Engineer: The surface this binder covers takes in the target's N-terminus, some strand and loop residues, a charged helix and a stretch toward the C-terminus. The target is a Roadblock/LAMTOR2 domain-containing protein from Omphalotaceae: MLKLSTLHTYLSQVLDLPDLHTAILLTPAGQLVCYASDSTRSKEDVRVAVGITGGSFVEVEEHGYAILEAEGKPHLGRIYVQAINELPDGKNNVAAEGWQPLMIVALAFTHGYDEASVQAKARAFADHLAKALHKHRDYLTAPKPPPSSISSPTTVR

The starting design is a 71-residue minibinder: NYFYKEVEKMLEELKGTEYEKALKDEVEYWLDEIIKESGEPTESDYAWALEKIAEQHAVFQRLYKIEKLEQ

The predicted pose of the binder on its target:
């Protein structure tokens, strides 16, 4: 079920307050779909986490996940980023150029929180949502733009 | 001006759905961003913010259509 309120409820159930404090659902382009967080966390903190997560998408597309430090925002801690796709973890990203996950989930947690617990929660969420999304892949994912190689004389990214 | 007219059109297309509130939050965020960056946003700043909001509006429209297909 893909209602925004249902997604928010699922994200809220992933939280383990106060330590696993933020759960974010993103498109492969880094656009925020919805989030759930500890009520003491500002919207700006969530948006910073979205920005940090966007910097990891190459690694996430290659390996299925990434773990990031929020260097400029130590109160955010660490962020576990998980690709949501219709294939088992790690099978989908190595050989396929232009491939995108269906969506991406990011979980922010404090340094003392058990990383294996975050991983298990992220994978369970991703597996569950992938089952609802896989039939809509073509609708959810835009065609990936061509790599910005030599096509533009002064392309600066 | 043009920014507010376009935003209102996008919100009207999502009126009565959960996505209307979510898009309002995006509008507020991008307005705050251009104010923080420049203090006095230019027409280019508003156009950039509108582009970001329009991208988000398209995402919400796709999600809403999927939601209706699932009914």
């Amino acid at each position: 079920m893909l209602k925004l309120s249902t997604l928010h409820t699922y994200l809220s159930q992933v939280l383990d307050l106060p330590d696993l404090h933020t759960a974010i659902l993103l498109t492969p382009a880094g656009q925020l779909v919805c989030y759930a967080s500890d009520s003491t966390r500002s919207k700006e903190d969530v948006r910073v986490a979205v920005g940090i997560t966007g910097g990891s998408f190459v690694e996430v597309e290659e390996h299925g996940y990434a773990i990031l430090e929020a260097e400029g925002k130590p109160h955010l801690g660490r962020i576990y980023v998980q690709a949501i796709n219709e294939l088992p973890d790690g099978k989908n990203n190595v050989a396929a150029e232009g491939w995108q996950p269906l969506m991406i989930v990011a979980l922010a947690f404090t340094h003392g929180y058990d990383e294996a617990s975050v991983q298990a929660k992220a994978r369970a969420f991703a597996d569950h949502l992938a089952k609802a999304l896989h039939k809509h892949r073509d609708y959810l994912t835009a065609p990936k733009p061509p790599p910005s190689s030599i096509s533009s004389p002064t392309t600066v990214r | 001006n043009y920014f507010y007219k376009e935003v209102e059109k996008m919100l009207e297309e999502l009126k009565g759905t959960e996505y209307e509130k979510a898009l309002k939050d995006e509008v507020e965020y991008w307005l705050d961003e251009i104010i923080k960056e420049s203090g006095e946003p230019t027409e280019s700043d508003y156009a950039w913010a509108l582009e970001k909001i329009a991208e988000q509006h398209a995402v919400f429209q796709r999600l809403y259509k999927i939601e209706k297909l699932e009914q």

How does it sit there?

Analyst: Binder Glu18 and Tyr19 meet the target's N-terminus, binder helix 2 faces target Arg47, and helix 3 runs from target Gln31 to Tyr139. All structures and outcomes here are computed, not measured.

Engineer: Are the binder substitutions Glu26→Gln, Tyr29→Phe, Lys65→Glu and Ile66→Glu together expected to enhance or reduce affinity?

Analyst: Expected to reduce it greatly, with no reliable pose. Originally, Glu26 and Tyr29 engage target Arg47, Lys65 lies against target Tyr139, and Ile66 nestles among target Leu2, His136, Tyr139 and Leu140. A charge in that largely hydrophobic patch is plausibly costly, though no substitution is isolated.

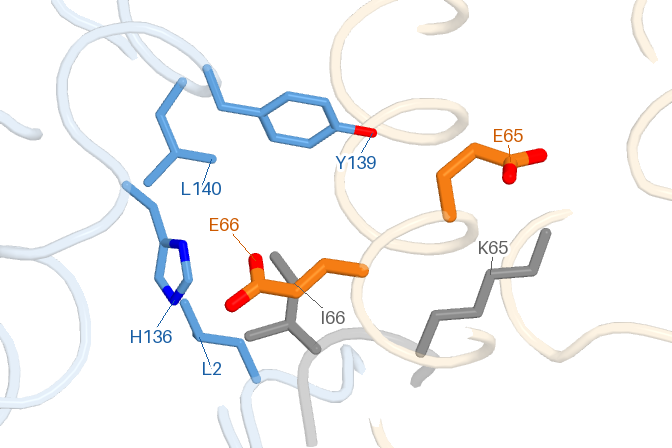
Ile66→Glu and Lys65→Glu, old side chains gray and new ones orange, with target Leu2, His136, Tyr139 and Leu140 in blue. Each close-up shows one of several predicted models, with close polar atoms joined by dashes; a bond that most other predictions lack is treated as absent in the text.

Engineer: Is the mutant with Leu14→Phe, Lys21→Gln, Ala22→Pro and Glu55→Ala a weaker or stronger partner?

Analyst: Stronger, by prediction, and it becomes the working design. The contacts don't explain why: positions 14 and 21 make no lasting contact, while 22 and 55 still only graze target Leu4 and Gln31. Binder Glu70 trades its salt bridge with target Lys135 for a hydrogen bond to target Leu2's backbone.

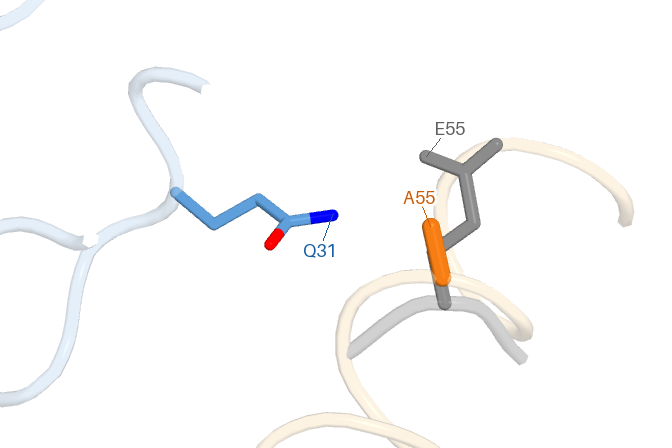
Glu55→Ala beside target Gln31.

Engineer: Should Gln56→Tyr keep, gain or lose binding?

Analyst: It is predicted to lose binding. Glutamine hydrogen-bonds to the backbone of target Leu32, whereas tyrosine merely rests against that residue. Bulk seems a poor replacement for the bond.

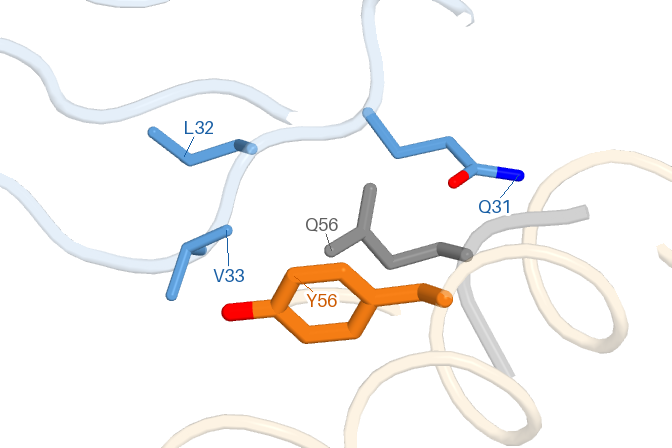
Gln56→Tyr with target Gln31, Leu32 and Val33.

Engineer: Tell me plainly whether Glu26→Asn with Glu70→Asp helps or harms binding.

Analyst: Harms, in the model. The salt bridge from position 26 to target Arg47 becomes a hydrogen bond, and position 70 loses its hydrogen bonds to target Leu2 and His136. Lost charge and shorter reach may both contribute.

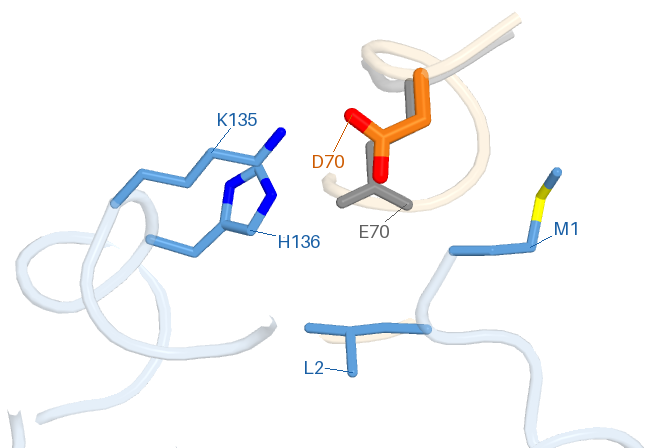
Glu70→Asp with target Met1, Leu2, Lys135 and His136.

Engineer: Choose one label for Tyr19→Ala, Tyr29→Trp, Phe60→Leu and Glu67→Asp: beneficial, detrimental or neutral.

Analyst: Detrimental, as computed, and the pose shifts. Trp29 adds contact with target Glu44, Leu60 reaches target Leu4, and Asp67 stays on target Lys3. Ala19, however, nearly lets go of Leu4, which may outweigh the additions.

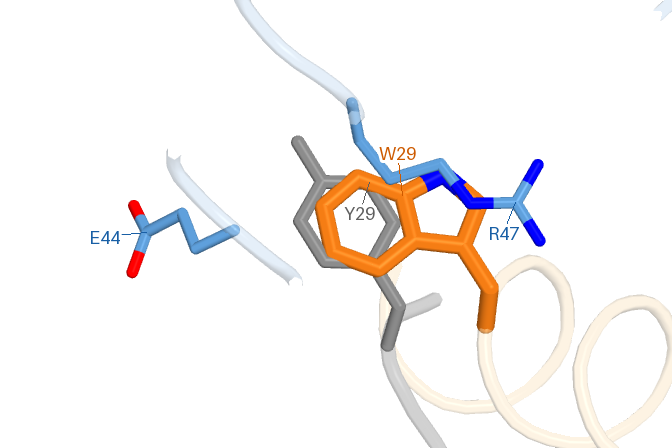
Tyr29→Trp with target Glu44 and Arg47.

Engineer: Are Lys36→Glu, Phe60→Ile, Glu67→Asp and Glu70→Asn expected to enhance or reduce affinity?

Analyst: Expected to reduce it sharply, leaving the binder's placement uncertain. Lys36 and Phe60 hardly touch the target beforehand, so suspicion leans toward replacing Glu67, against target Lys3, and Glu70, bonded to target Leu2 and His136.

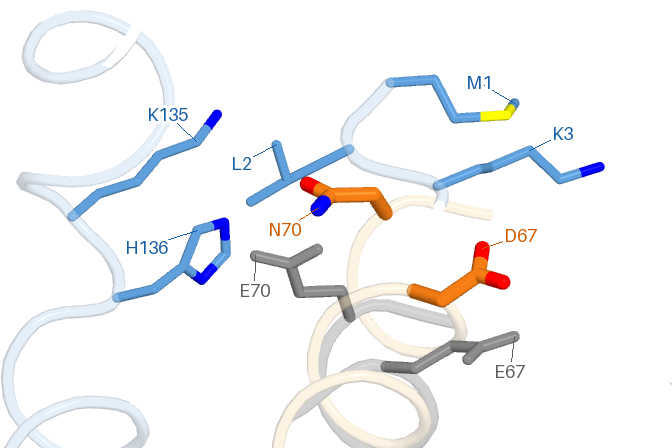
Glu70→Asn and Glu67→Asp with target Met1, Leu2, Lys3, Lys135 and His136.

Engineer: Do Glu18→Lys, Val59→Pro, Glu67→Arg and Glu70→Asn make a weaker or stronger partner?

Analyst: Far weaker, the prediction says, without a dependable pose. Glu18's hydrogen bonds to target Leu4 and Ser5 are at risk, and arginine could repel target Lys3. Proline may also distort helix 3 where Val59 meets target Thr27 and Gln31.

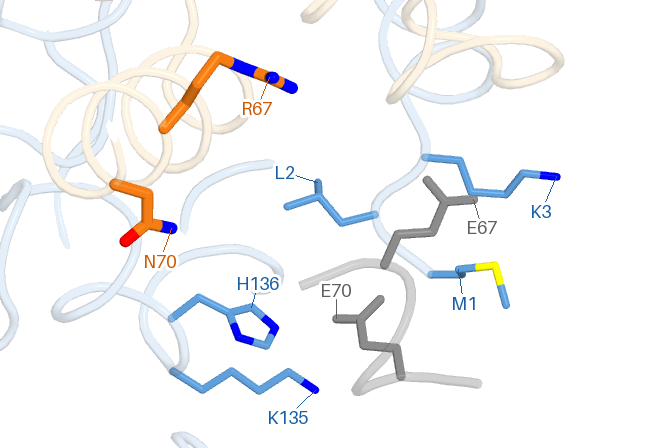
Glu70→Asn and Glu67→Arg, laid onto the earlier design's pose, with target Met1, Leu2, Lys3, Lys135 and His136.

Engineer: Would Glu18→Gln, Ala55→Leu, Glu67→Leu and Leu69→Ala keep, gain or lose binding?

Analyst: A large loss is expected, and no clear pose emerges. The mutant removes acids beside target Lys3, Leu4 and Ser5, and trims a leucine that lies against target Tyr139. Any of these could matter.

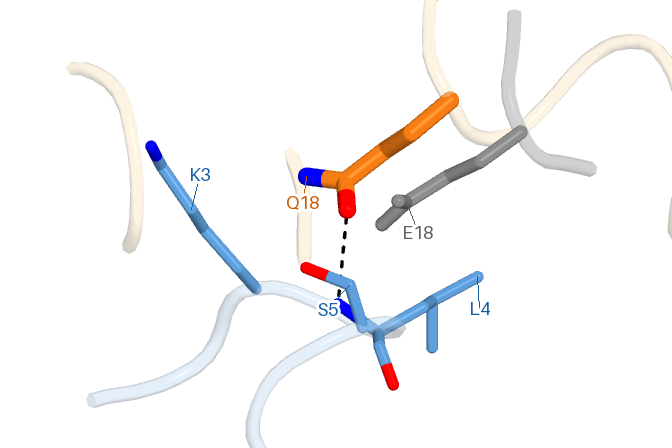
Glu18→Gln with target Lys3, Leu4 and Ser5.

Engineer: Does Tyr19→Phe with Glu33→Tyr help or harm?

Analyst: It harms predicted binding. Phe19 still meets target Leu4, and Tyr33 gains contact with target Pro153, but binder Glu18 loses its packing against target Ser5. Contact with the target's tail apparently doesn't compensate.

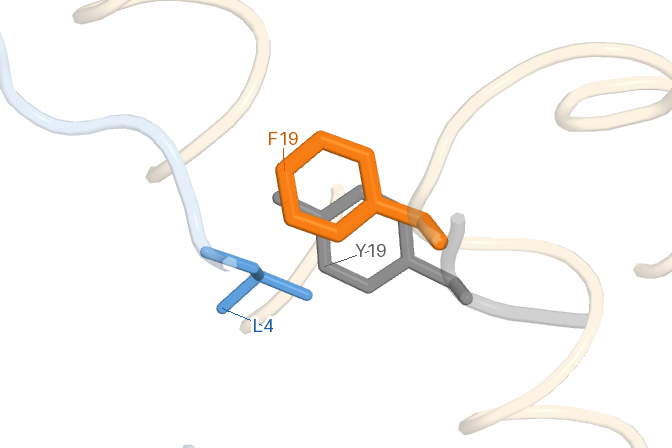
Tyr19→Phe beside target Leu4.

Engineer: Beneficial, detrimental or neutral: Asp25→Tyr, Tyr29→Pro, Ala55→Gln and Gln56→Val?

Analyst: Strongly detrimental in the model, with no trustworthy pose. Tyrosine cannot keep Asp25's salt bridge to target Lys43, nor valine Gln56's hydrogen bond to target Leu32. Proline removes the ring beside target Arg47 and may disrupt helix 2.

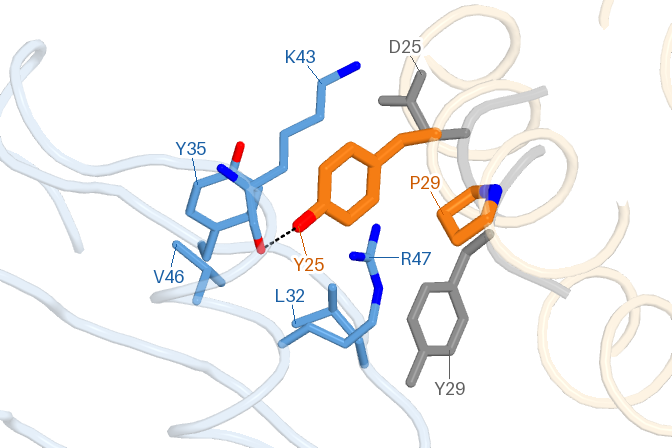
Asp25→Tyr and Tyr29→Pro with target Leu32, Tyr35, Lys43, Val46 and Arg47.

Engineer: Is Glu13→Asp with Ala58→Asp expected to enhance or reduce affinity?

Analyst: Expected to enhance it, so both join the working design. Position 13 stays off the interface, while Asp58 reaches target Lys144, which alanine did not. The pose shifts, binder Arg62 engages target Tyr139 and Leu140, and Glu70 regains its salt bridge with target Lys135. An acid beside a lysine is the likelier cause, though the substitutions aren't separated.

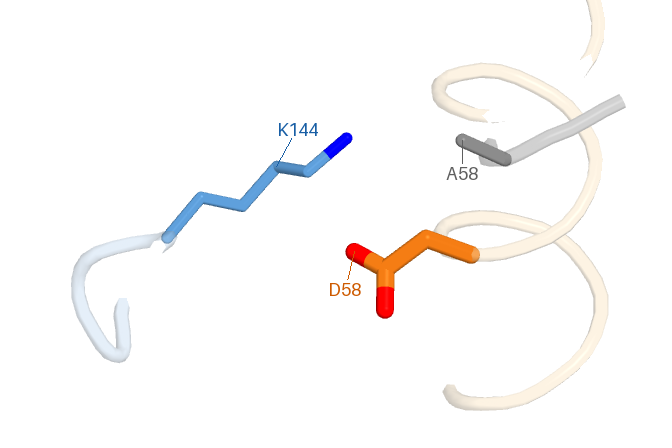
Ala58→Asp beside target Lys144.

Engineer: Is the mutant with Ala54→Tyr, Ala55→His, Asp58→Glu and Glu70→Met weaker or stronger?

Analyst: Much weaker, as modelled. Tyr54 and His55 add no firm contact, and Glu58 leaves target Lys144 despite keeping the charge. Met70 lies against target Leu2 and His136, without glutamate's salt bridge or hydrogen bond.

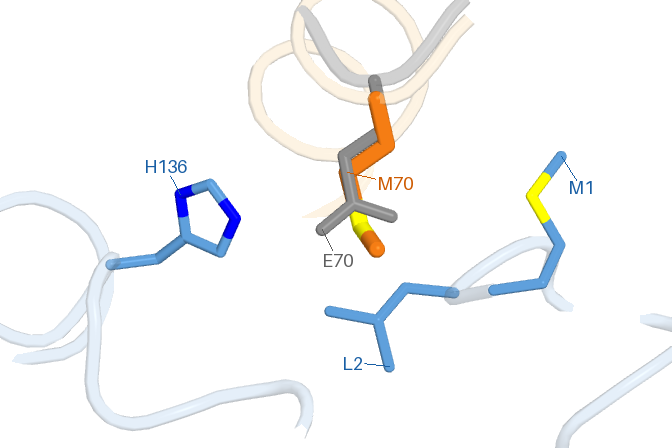
Glu70→Met, with the old binder laid onto the new pose, near target Met1, Leu2 and His136.

Engineer: Should Glu70→Leu alone keep, gain or lose binding?

Analyst: It is expected to lose binding. Leucine touches target Leu2 but gives up the salt bridge to target Lys135 and the hydrogen bond to His136. Binder Arg62 also loses its bond to target Leu140. This suggests hydrophobic contact cannot replace Glu70's polar interactions.

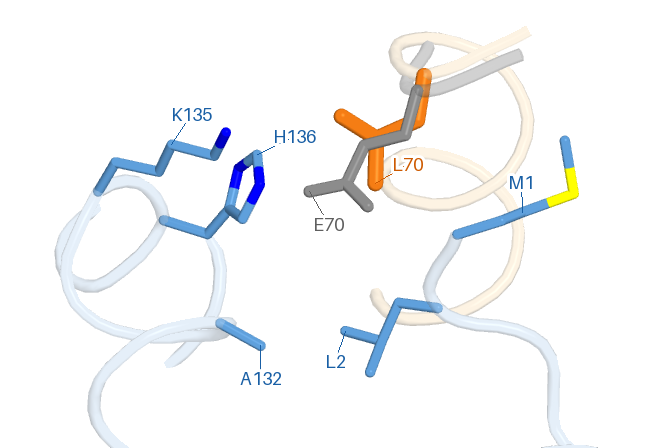
Glu70→Leu with target Met1, Leu2, Ala132, Lys135 and His136.

Engineer: Tell me whether Glu18→Asp with Ala55→Glu helps or harms.

Analyst: Harms, by prediction. Asp18 still hydrogen-bonds to target Ser5, but loses the backbone bonds to target Leu4 and Ser5, probably because it is shorter. Position 55 only brushes target Gln31 either way, though it cannot be ruled out.

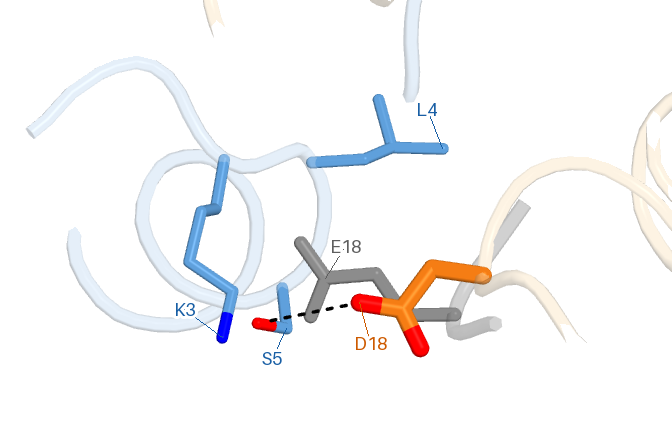
Glu18→Asp with target Lys3, Leu4 and Ser5.

Engineer: Which label fits Tyr19→Phe with Glu33→Tyr on the present working design: beneficial, detrimental or neutral?

Analyst: Detrimental again, as computed. Phe19 stays on target Leu4, and Tyr33 only skims target Pro153. The pose shifts, bringing binder Ile34 and Trp48 against the target's tail, while Glu18 and Arg62 lose packing against target Ser5 and Tyr139, seemingly a poor trade.

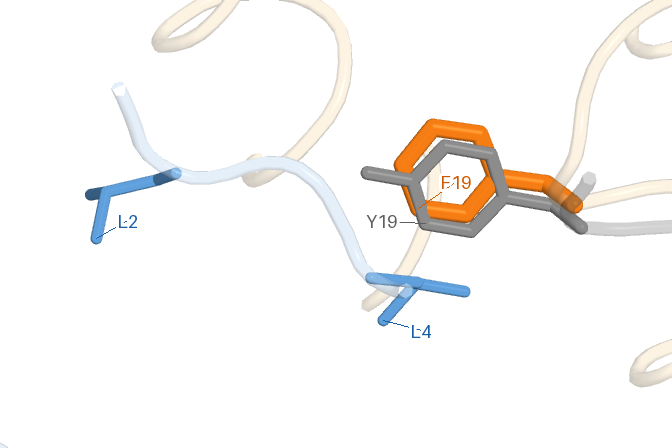
Tyr19→Phe with target Leu2 and Leu4.

Engineer: Is Gln56→Asn expected to enhance or reduce affinity?

Analyst: Expected to enhance it, and it enters the working design. Asparagine keeps the hydrogen bond to target Leu32's backbone, and both it and binder Ala55 now sit against target Gln31. The shorter amide may allow a closer fit while preserving the bond that tyrosine loses.

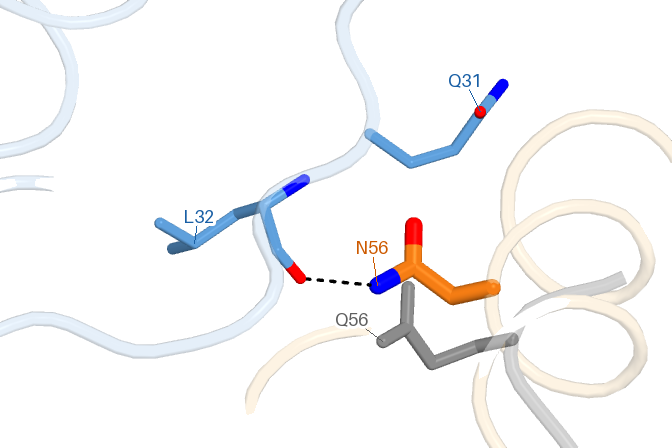
Gln56→Asn with target Gln31 and Leu32.

Engineer: Is the Glu26→Met mutant a weaker or stronger partner?

Analyst: Far weaker, in the model. The salt bridge to target Arg47 gives way to contact with target Leu32, the pose shifts, and binder Val59 leaves target Gln31. Together with the asparagine mutant, this points to a need for negative charge here.

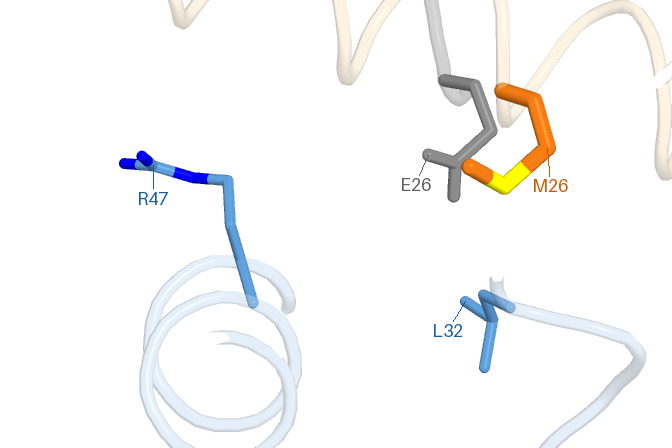
Glu26→Met with target Leu32 and Arg47.

Engineer: Would Glu43→Asp, Asp58→Gly, Arg62→Glu and Glu67→Asp keep, gain or lose binding?

Analyst: A heavy loss is predicted. Gly58 forfeits the salt bridge to target Lys144, and Asp67 scarcely reaches target Lys3. Arg62's hydrogen bonds to the backbone of target Tyr139, Leu140 and Ala142 disappear, presumably because glutamate cannot donate them. Binder position 43 is peripheral throughout.

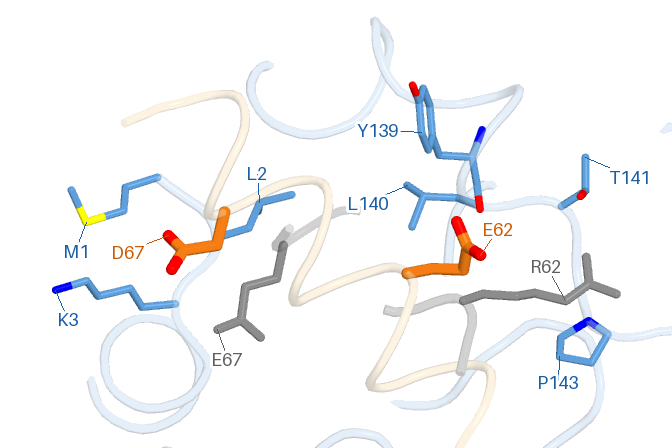
Arg62→Glu and Glu67→Asp with target Met1, Leu2, Lys3, Tyr139, Leu140, Thr141 and Pro143.

Engineer: Which design comes out best overall?

Analyst: The one carrying Glu13→Asp, Leu14→Phe, Lys21→Gln, Ala22→Pro, Glu55→Ala, Gln56→Asn and Ala58→Asp. It is predicted to bind far better than the start, with a confidently modelled interface: NYFYKEVEKMLEDFKGTEYEQPLKDEVEYWLDEIIKESGEPTESDYAWALEKIAANHDVFQRLYKIEKLEQ

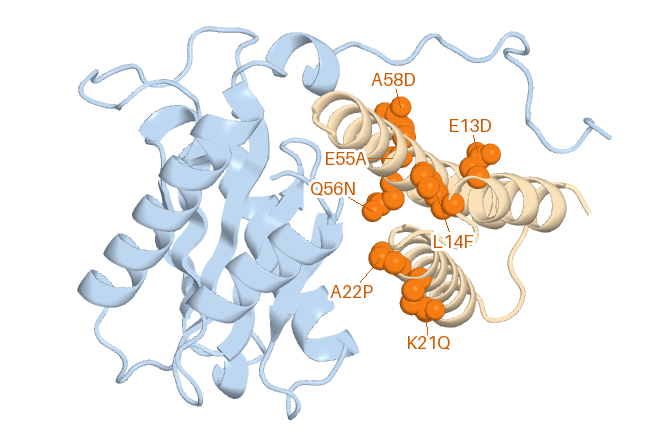
The final complex, target pale blue and binder pale orange, with side chains that differ from the start as orange spheres.

Engineer: What does this target want from a binder?

Analyst: The predictions favor acids facing its basic residues: binder Asp25, Glu26, Asp58 and Glu70 opposite target Lys43, Arg47, Lys144 and Lys135, respectively. Single substitutions support Glu26 and Glu70 most directly.

They also favor side chains that hydrogen-bond to the target's backbone: a full-length glutamate at binder position 18, a short amide at 56 and arginine at 62. Binder Tyr19, Tyr29, Val59, Phe60, Leu63 and Ile66 supply the packing, though none is examined alone.

They disfavor swapping those polar anchors for hydrophobic residues. On less direct evidence, they also argue against shortening the interface glutamates, reversing interface charges, putting proline at 29 or 59, and gaining contact with the target's tail at the main site's expense.